User: The target is a histidine kinase from Bradyrhizobium, possibly a single domain of it.

Target sequence: MSVSPAHELNQPLADILINAEPAQQKLENLTPDLGAIGGTLDHIRRDGQRTAEVIGRLRSLLKRDTT

Starting binder sequence: MSLKELFKKVIKKARKSLKKAKKRAKKSNSKKARFQYYIVKEFLEILEDLYKVYESVFFDDFDDDENEKSLDALDKIQKKFNSLIEKVKKYIKQ

Computed backbone of the complex, before any changes:
């Protein structure tokens, strides 16, 4: 199945947003417990690294298809 | 829930958080409140940049040049997220 570039980006973008929502809620409650926010932000970083890997694969496909 | 609806929900919440953090920073004028305002503001700006990339991807006809621009923008946004995360971690360790 040929997958459009827009479809290939939807899942990584959704993953980032799903992890961003709880991070935002913890940032709103940033009074005494800063440690819990660190853990949630680590999850967003890991999801972002996976997104960067998908981006790299897409760049490789685009470069091979230059002609 | 669609990806567009999720984006709008998260950005709407982040805008409300920014207003609250701004009021706290003005009222208390503490270093913690000013840092919270800074982090919430940066987080919102990153989310808004991400939404612009999402809109570009969703509404543009994809050719190789437009795909490369979108991937470059996502890479820059990822680096902004990493930088923000490191700033929060440094603050927490103090």
């Amino acid at each position: 199945m040929s997958v459009s570039p827009a479809h290939e980006l939807n899942q990584p973008l959704a993953d980032i947003l799903i992890n961003a929502e709880p991070a935002q809620q913890k940032l709103e409650n940033l009074t005494p417990d800063l440690g819990a926010i660190g853990g949630t932000l680590d999850h967003i970083r890991r999801d972002g690294q996976r997104t960067a890997e998908v981006i790299g694969r897409l760049r490789s496909l685009l470069k091979r298809d230059t002609t | 829930m669609s990806l567009k609806e999720l984006f709008k929900k998260v950005i709407k919440k982040a805008r409300k958080s920014l207003k609250k953090a701004k009021k706290r920073a003005k009222k208390s004028n503490s270093k913690k409140a000013r840092f919270q305002y800074y982090i919430v503001k940066e987080f919102l700006e990153i989310l808004e940049d991400l939404y612009k990339v999402y809109e570009s991807v969703f509404f543009d006809d994809f050719d190789d040049d437009e795909n490369e621009k979108s991937l470059d923008a996502l890479d820059k946004i990822q680096k902004k997220f990493n930088s923000l995360i490191e700033k929060v971690k440094k603050y927490i360790k103090q």

Expert: Every structure here is a prediction, and every verdict on binding is computed from those structures rather than measured.

User: In the binder's third helix, Asn67 touches the target's Leu62. What does Asn67Leu do?

Expert: The predicted effect is positive, and this variant becomes the baseline. Leu67 meets the same target leucine, probably making a better nonpolar partner than the polar amide of asparagine.

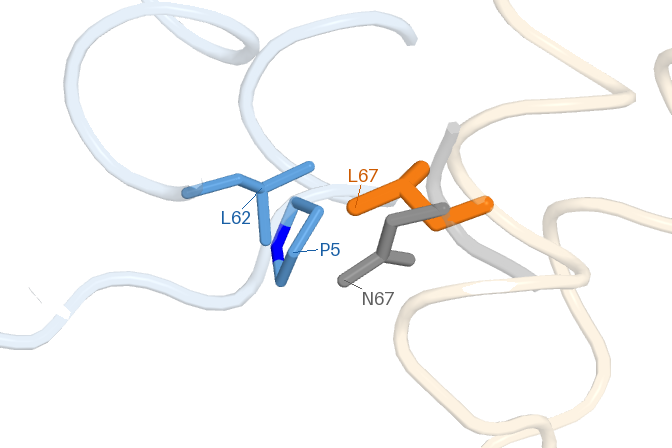
Asn67Leu near target Pro5 and Leu62, with the old side chain in gray, the new one in orange and target residues in blue. Only one of the repeated predictions is pictured each time, with dashes for its possible hydrogen bonds; the description keeps to bonds found in a majority of the models.

User: Leu74, in the same helix, lies against target Leu9 and Ile55. What about Leu74Thr?

Expert: It is predicted to be tolerated, and the baseline stays. Thr74 touches target Ala52 instead, so the leucine's contacts seem dispensable in this setting.

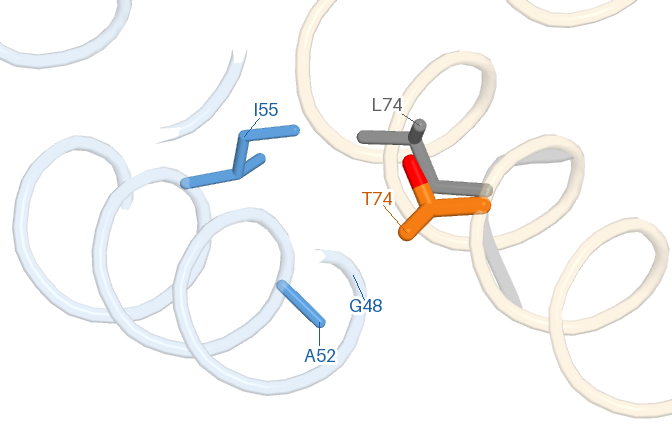
Leu74Thr with target Gly48, Ala52 and Ile55.

User: Near the binder's C-terminus, Ile92 contacts target Leu34. How does Ile92Leu fare?

Expert: The prediction is essentially unchanged, so Ile92 stays. Leucine also reaches Leu34, suggesting that either branching pattern suits this nonpolar contact.

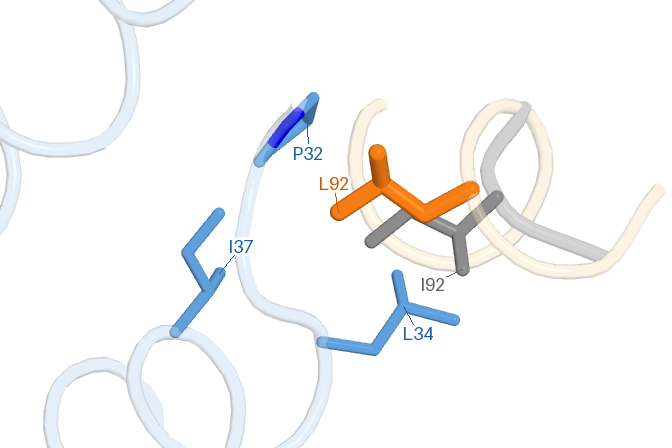
Ile92Leu with target Pro32, Leu34 and Ile37.

User: Val57 in the second helix touches target Ala6 and Leu9, while Ile85 in the third touches Leu41 and Arg45. What if Val57Leu and Ile85Phe come together?

Expert: The predicted effect is neutral, and neither is kept. Both new residues retain the old partners. These sites appear to have room for larger hydrophobic side chains without rewarding the extra bulk.

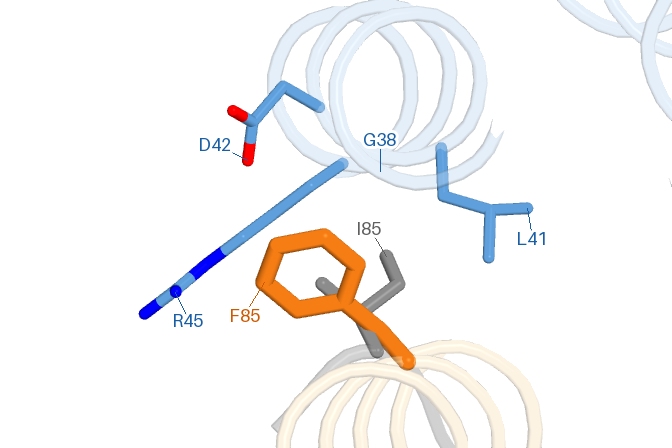
Ile85Phe with target Gly38, Leu41, Asp42 and Arg45.

User: Lys9 in the first helix forms a salt bridge with target Glu21, and Leu67 touches target Leu62. What happens with Lys9His and Leu67Val?

Expert: The pair is predicted to be tolerated, leaving the baseline as it is. His9 hydrogen-bonds to Glu21, and Val67 contacts target Arg59 and Leu62. Each plausibly preserves enough of the old chemistry, polar at one site and nonpolar at the other.

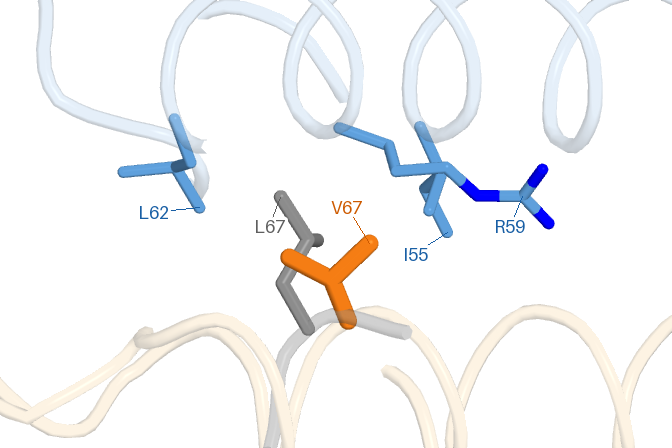
Leu67Val with target Ile55, Arg59 and Leu62.

User: Binder Lys13 has a salt bridge to target Glu21 and a backbone hydrogen bond with Gln24. Binder Val40 rests against target Leu27. What about Lys13Arg with Val40His?

Expert: This is a predicted gain, and both enter the baseline. Arg13 lies along Gln24 and pairs with target Glu28, while His40 keeps the Leu27 contact and hydrogen-bonds to its backbone. Elsewhere, binder Asp64 gains a salt bridge to target Arg59, and Lys9 loses its bridge to Glu21. The new polar links may anchor the end of that target helix, though neither replacement can be credited alone.

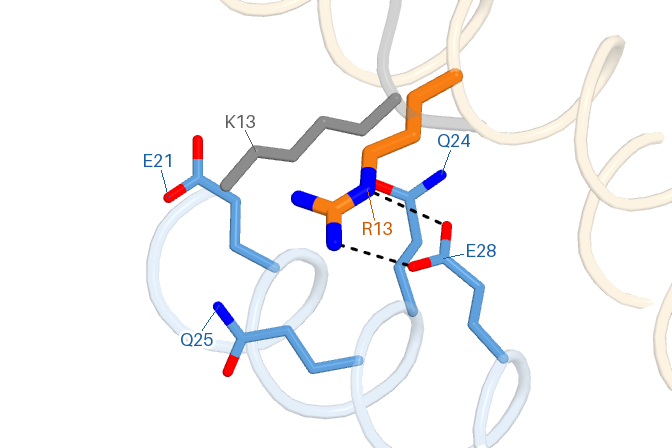
Lys13Arg with target Glu21, Gln24, Gln25 and Glu28.

User: In the third helix, Glu68 touches target Arg59, and Leu71 touches target Ala52 and Ile55. How do Glu68Leu and Leu71Ile do?

Expert: The predicted effect is negative, so both are dropped. Leu68 meets target Leu62, and Ile71 meets Ile55, Leu58 and Arg59. The binder shifts, and its Phe35, Phe43 and Phe62 lose contacts. Removing an acid near Arg59 or adding a beta-branched side chain could each unsettle the fit.

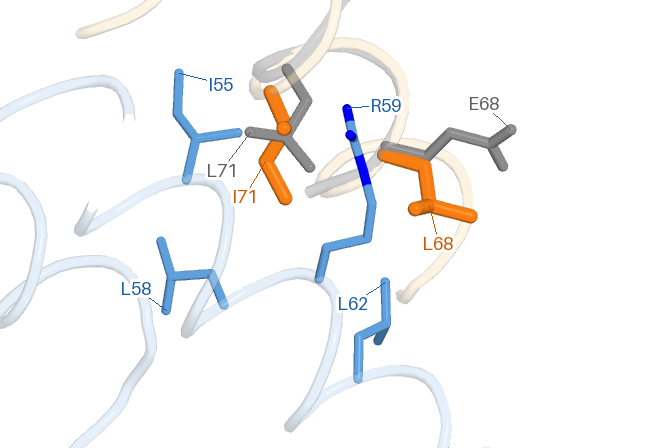
Leu71Ile and Glu68Leu with target Ile55, Leu58, Arg59 and Leu62.

User: Phe7, in the first helix, sits against target Leu17. What does Phe7Lys do?

Expert: It brings a large predicted loss and is discarded. Lys7 finds no lasting partner, and binder Leu3 and Val10 lose their contacts with target Leu13 and Leu17, respectively. The aromatic ring likely supports a hydrophobic cluster that a flexible, charged side chain cannot hold together.

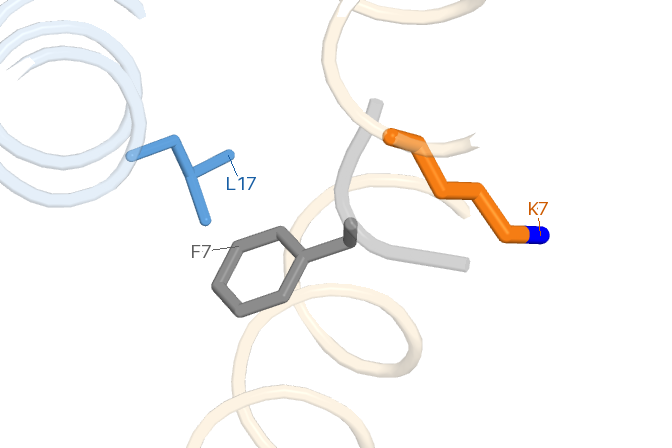
Phe7Lys with target Leu17.

User: Binder Ser17 touches and hydrogen-bonds to target Glu28. What about Ser17Phe?

Expert: Little changes in the prediction, and serine stays. The ring spreads over target Gln24, Gln25 and Glu28. Binder Arg13 loses its salt bridge to Glu28 while binder Arg24 gains one, so the changes may cancel.

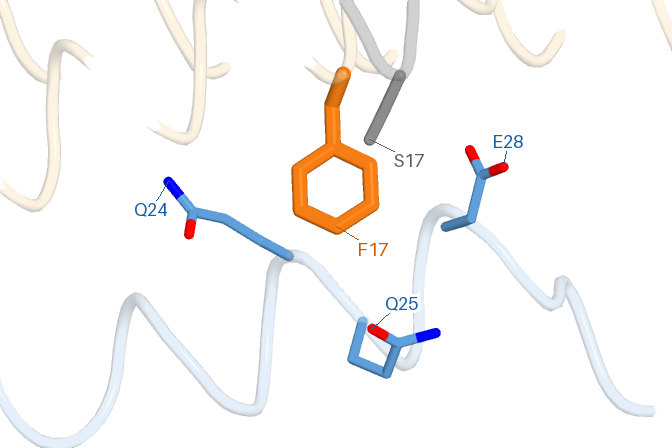
Ser17Phe with target Gln24, Gln25 and Glu28.

User: Leu6 in the first helix contacts target Leu17. How does Leu6Arg fare?

Expert: It is predicted to be advantageous and joins the baseline. Arg6 still touches Leu17 and adds a salt bridge to target Glu21. Arginine probably suits this boundary between nonpolar and acidic surface because its carbon chain can cover the leucine while its charged tip reaches the glutamate.

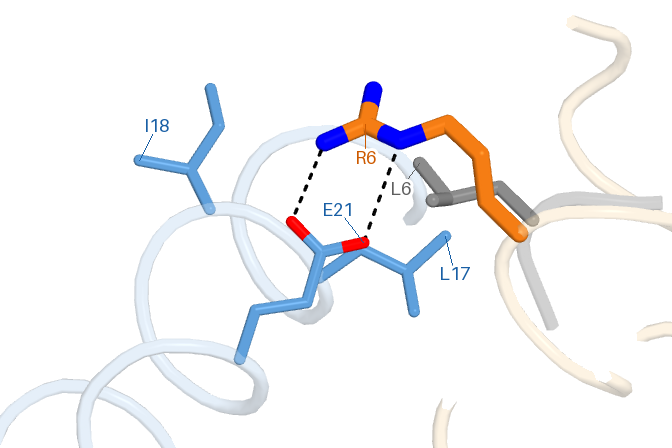
Leu6Arg with target Leu17, Ile18 and Glu21.

User: Arg13 lies against target Gln24 and Glu28, forming a salt bridge with the latter, and binder Ser17 also touches Glu28. What happens with Arg13Ser and Ser17Gln?

Expert: The predicted effect is strongly negative, and neither is kept. Ser13 only grazes Gln24 and Glu28, while Gln17 touches and hydrogen-bonds to Glu28. Since position 17 accepts even phenylalanine, losing arginine's reach and charge is the likelier cause, though the pair does not isolate it.

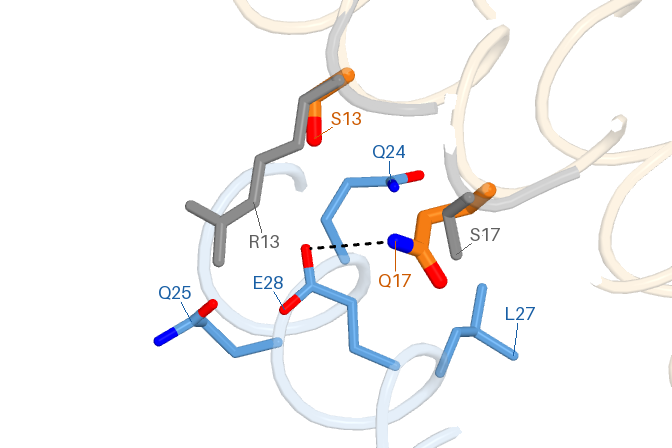
Arg13Ser and Ser17Gln with target Gln24, Gln25, Leu27 and Glu28.

User: Binder Val57 now touches target Leu9. What about Val57Thr?

Expert: That is a predicted loss, so valine remains. Thr57 still touches Leu9, but trades a methyl for a hydroxyl in a nearly identical shape. Together with the tolerated variant containing Leu57, this suggests that nonpolar character matters more here than exact size.

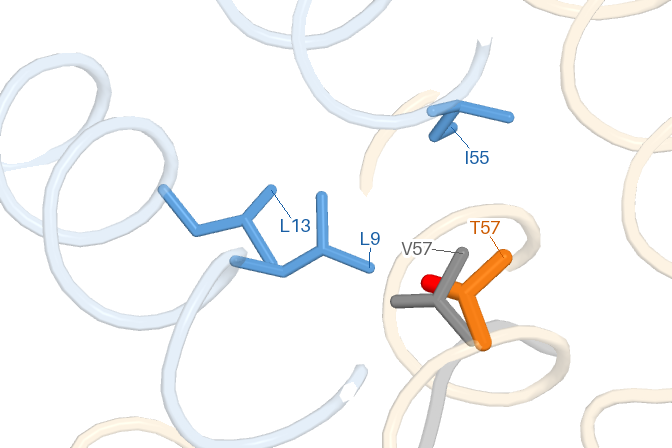
Val57Thr with target Leu9, Leu13 and Ile55.

User: Ser17 of the binder is still in contact with target Glu28. What does Ser17Ala do?

Expert: The predicted effect is neutral, and the baseline holds. Ala17 keeps the contact. With both alanine and phenylalanine tolerated, the serine hydroxyl seems to contribute little.

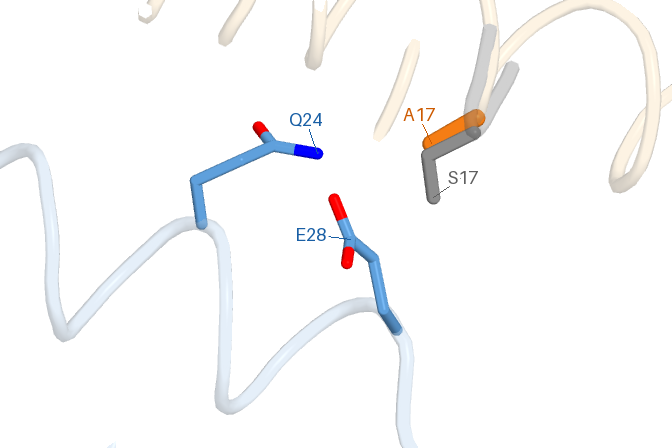
Ser17Ala with target Gln24 and Glu28.

User: Arg13 has its contacts with target Gln24 and Glu28, and Tyr54 in the second helix touches target Leu13. How do Arg13Asn and Tyr54Trp fare?

Expert: Together they are predicted to be very damaging and are set aside. Asn13 touches Gln24 and makes a backbone hydrogen bond with it, but the Glu28 salt bridge is gone. Trp54 still meets Leu13. A short, neutral residue at position 13 again accompanies a large loss, although the bulkier tryptophan may share the blame.

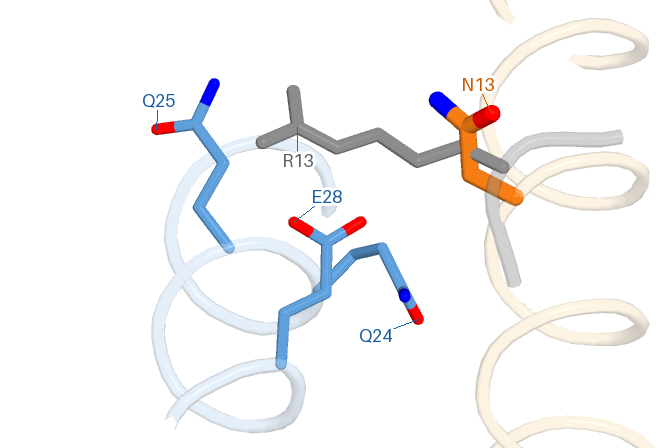
Arg13Asn with target Gln24, Gln25 and Glu28.

User: Leu47 in the second helix only brushes target Ala20. What about Leu47Ser?

Expert: The predicted effect is negative, and leucine stays. Ser47 makes no consistent target contact, and binder Phe43 loses touch with target Ile44. So faint an original contact hardly explains the result; the leucine may instead support neighboring side chains or the binder's own core.

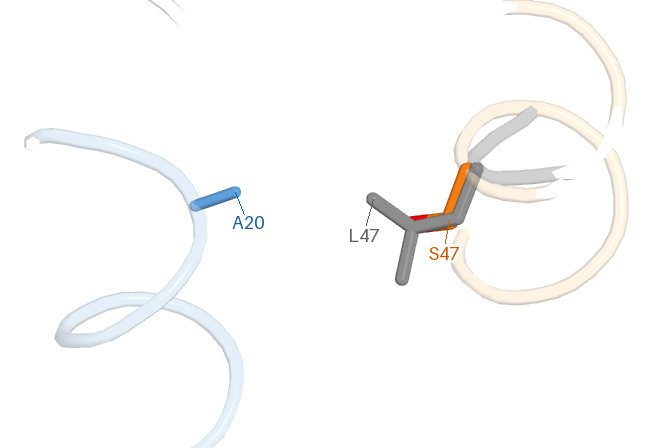
Leu47Ser with target Ala20.

User: Binder Phe7 contacts target Leu17, and binder Tyr91 contacts target Leu34. What happens with Phe7Gly and Tyr91Phe?

Expert: A large loss is predicted, so neither is adopted. Phe91 keeps the Leu34 contact, but Gly7 has no steady partner, and binder Leu3, Arg6 and Arg13 each lose contacts. Given the Phe7Lys result, the missing ring is the main suspect, and glycine may also weaken the helix.

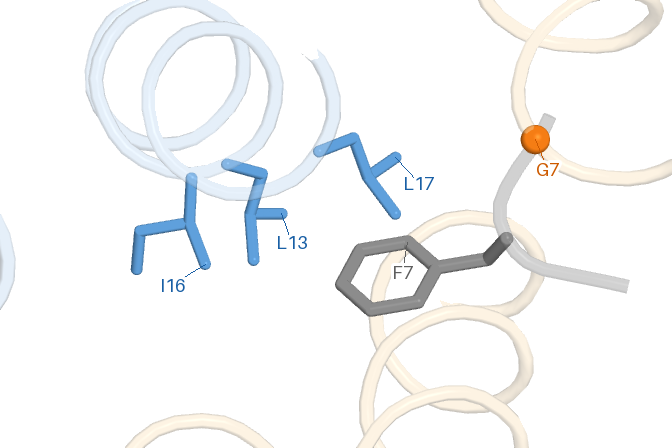
Phe7Gly with target Leu13, Ile16 and Leu17.

User: Binder Leu3 touches target Leu13, Ala14 and Leu17, and binder Gln36 touches target Pro32. What about Leu3Ile with Gln36Ile?

Expert: They are predicted to be tolerated, with no change of baseline. Ile3 contacts target Asn10 and Leu17, Ile36 stays against Pro32, and binder His40 loses its hydrogen bond to the Leu27 backbone. These peripheral sites seem to allow some rearrangement.

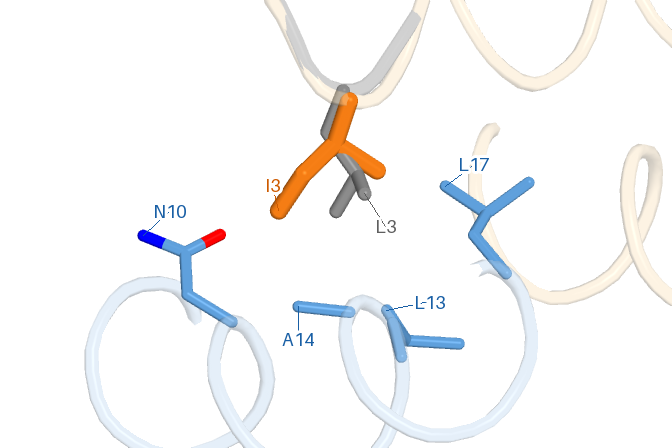
Leu3Ile with target Asn10, Leu13, Ala14 and Leu17.

User: Val10 in the first helix touches target Glu21 and Gln24, and Gln78 in the third hydrogen-bonds to the backbone of target Arg45. How do Val10Leu and Gln78Asn do?

Expert: The pair gives a predicted gain and is carried forward. Leu10 keeps both partners and also reaches target Ala20. Asn78 hydrogen-bonds to Arg45 and lies against it and target Gln49, while binder Asn82 gains its own hydrogen bond to Arg45. Fuller packing and a better polar network could both contribute, but their shares are unknown.

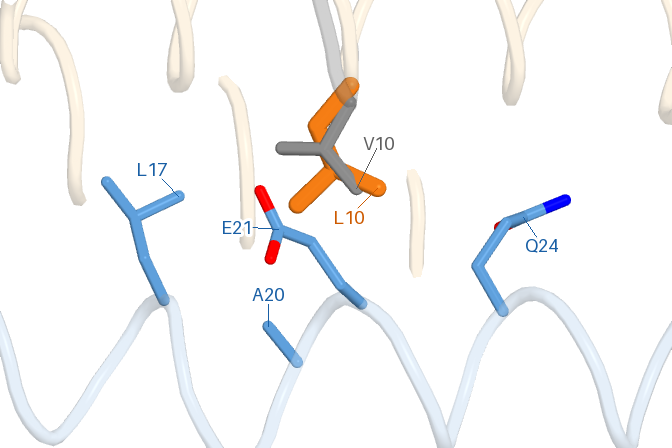
Val10Leu with target Leu17, Ala20, Glu21 and Gln24.

User: In this baseline, binder Leu74 touches target Thr51 and Ala52. What does Leu74Thr do here?

Expert: It is predicted to be severely damaging, so Leu74 stays. Thr74 touches only Ala52, and binder Asn78, one helical turn away, loses its hydrogen bond to Arg45 and its contact with Gln49. The leucine may now help position Asn78, which would explain why the same replacement is tolerated in the earlier baseline containing Gln78.

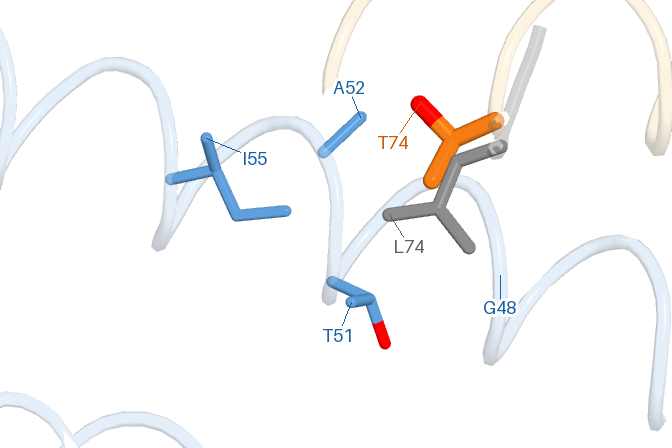
Leu74Thr with target Gly48, Thr51, Ala52 and Ile55.

User: Which design is best overall?

Expert: It is the one carrying Leu6Arg, Val10Leu, Lys13Arg, Val40His, Asn67Leu and Gln78Asn. It shows a large predicted gain over the start, with a confidently modelled interface.

Final binder sequence: MSLKERFKKLIKRARKSLKKAKKRAKKSNSKKARFQYYIHKEFLEILEDLYKVYESVFFDDFDDDELEKSLDALDKINKKFNSLIEKVKKYIKQ

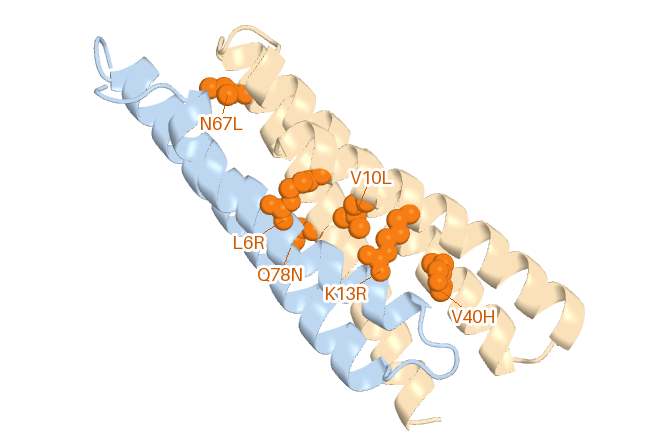
The whole final complex, with the target in pale blue, the binder in pale orange and side chains that differ from the start as orange spheres.

User: What does this target want from a binder?

Expert: The predictions favor hydrophobic contacts across the binder's three helices, bordered by long, positively charged side chains. In the first helix, they favor Phe7 against target Leu17, Arg6 reaching Glu21 and, on evidence from paired replacements, Arg13 reaching Glu28 and Leu10 covering Ala20.

In the second helix, Phe43 sits amid target Ala20, Ala23, Gln24, Leu27, Leu41 and Ile44, though no variant tests it. His40, introduced with Arg13, hydrogen-bonds to the Leu27 backbone, and nonpolar residues are favored at positions 47 and 57. In the third helix, the predictions favor a hydrophobic residue at 67 beside target Leu62, and Leu74 alongside Asn78, which joins Asn82 in engaging target Arg45. Binder positions 17 and 92 accept the alternatives tried.

The predictions argue against losing the ring at position 7, putting a short neutral residue at 13, making 47 or 57 polar, or combining Glu68Leu with Leu71Ile. They also disfavor threonine at 74 in the final design, a reminder that a replacement tolerated in one baseline can be costly in another.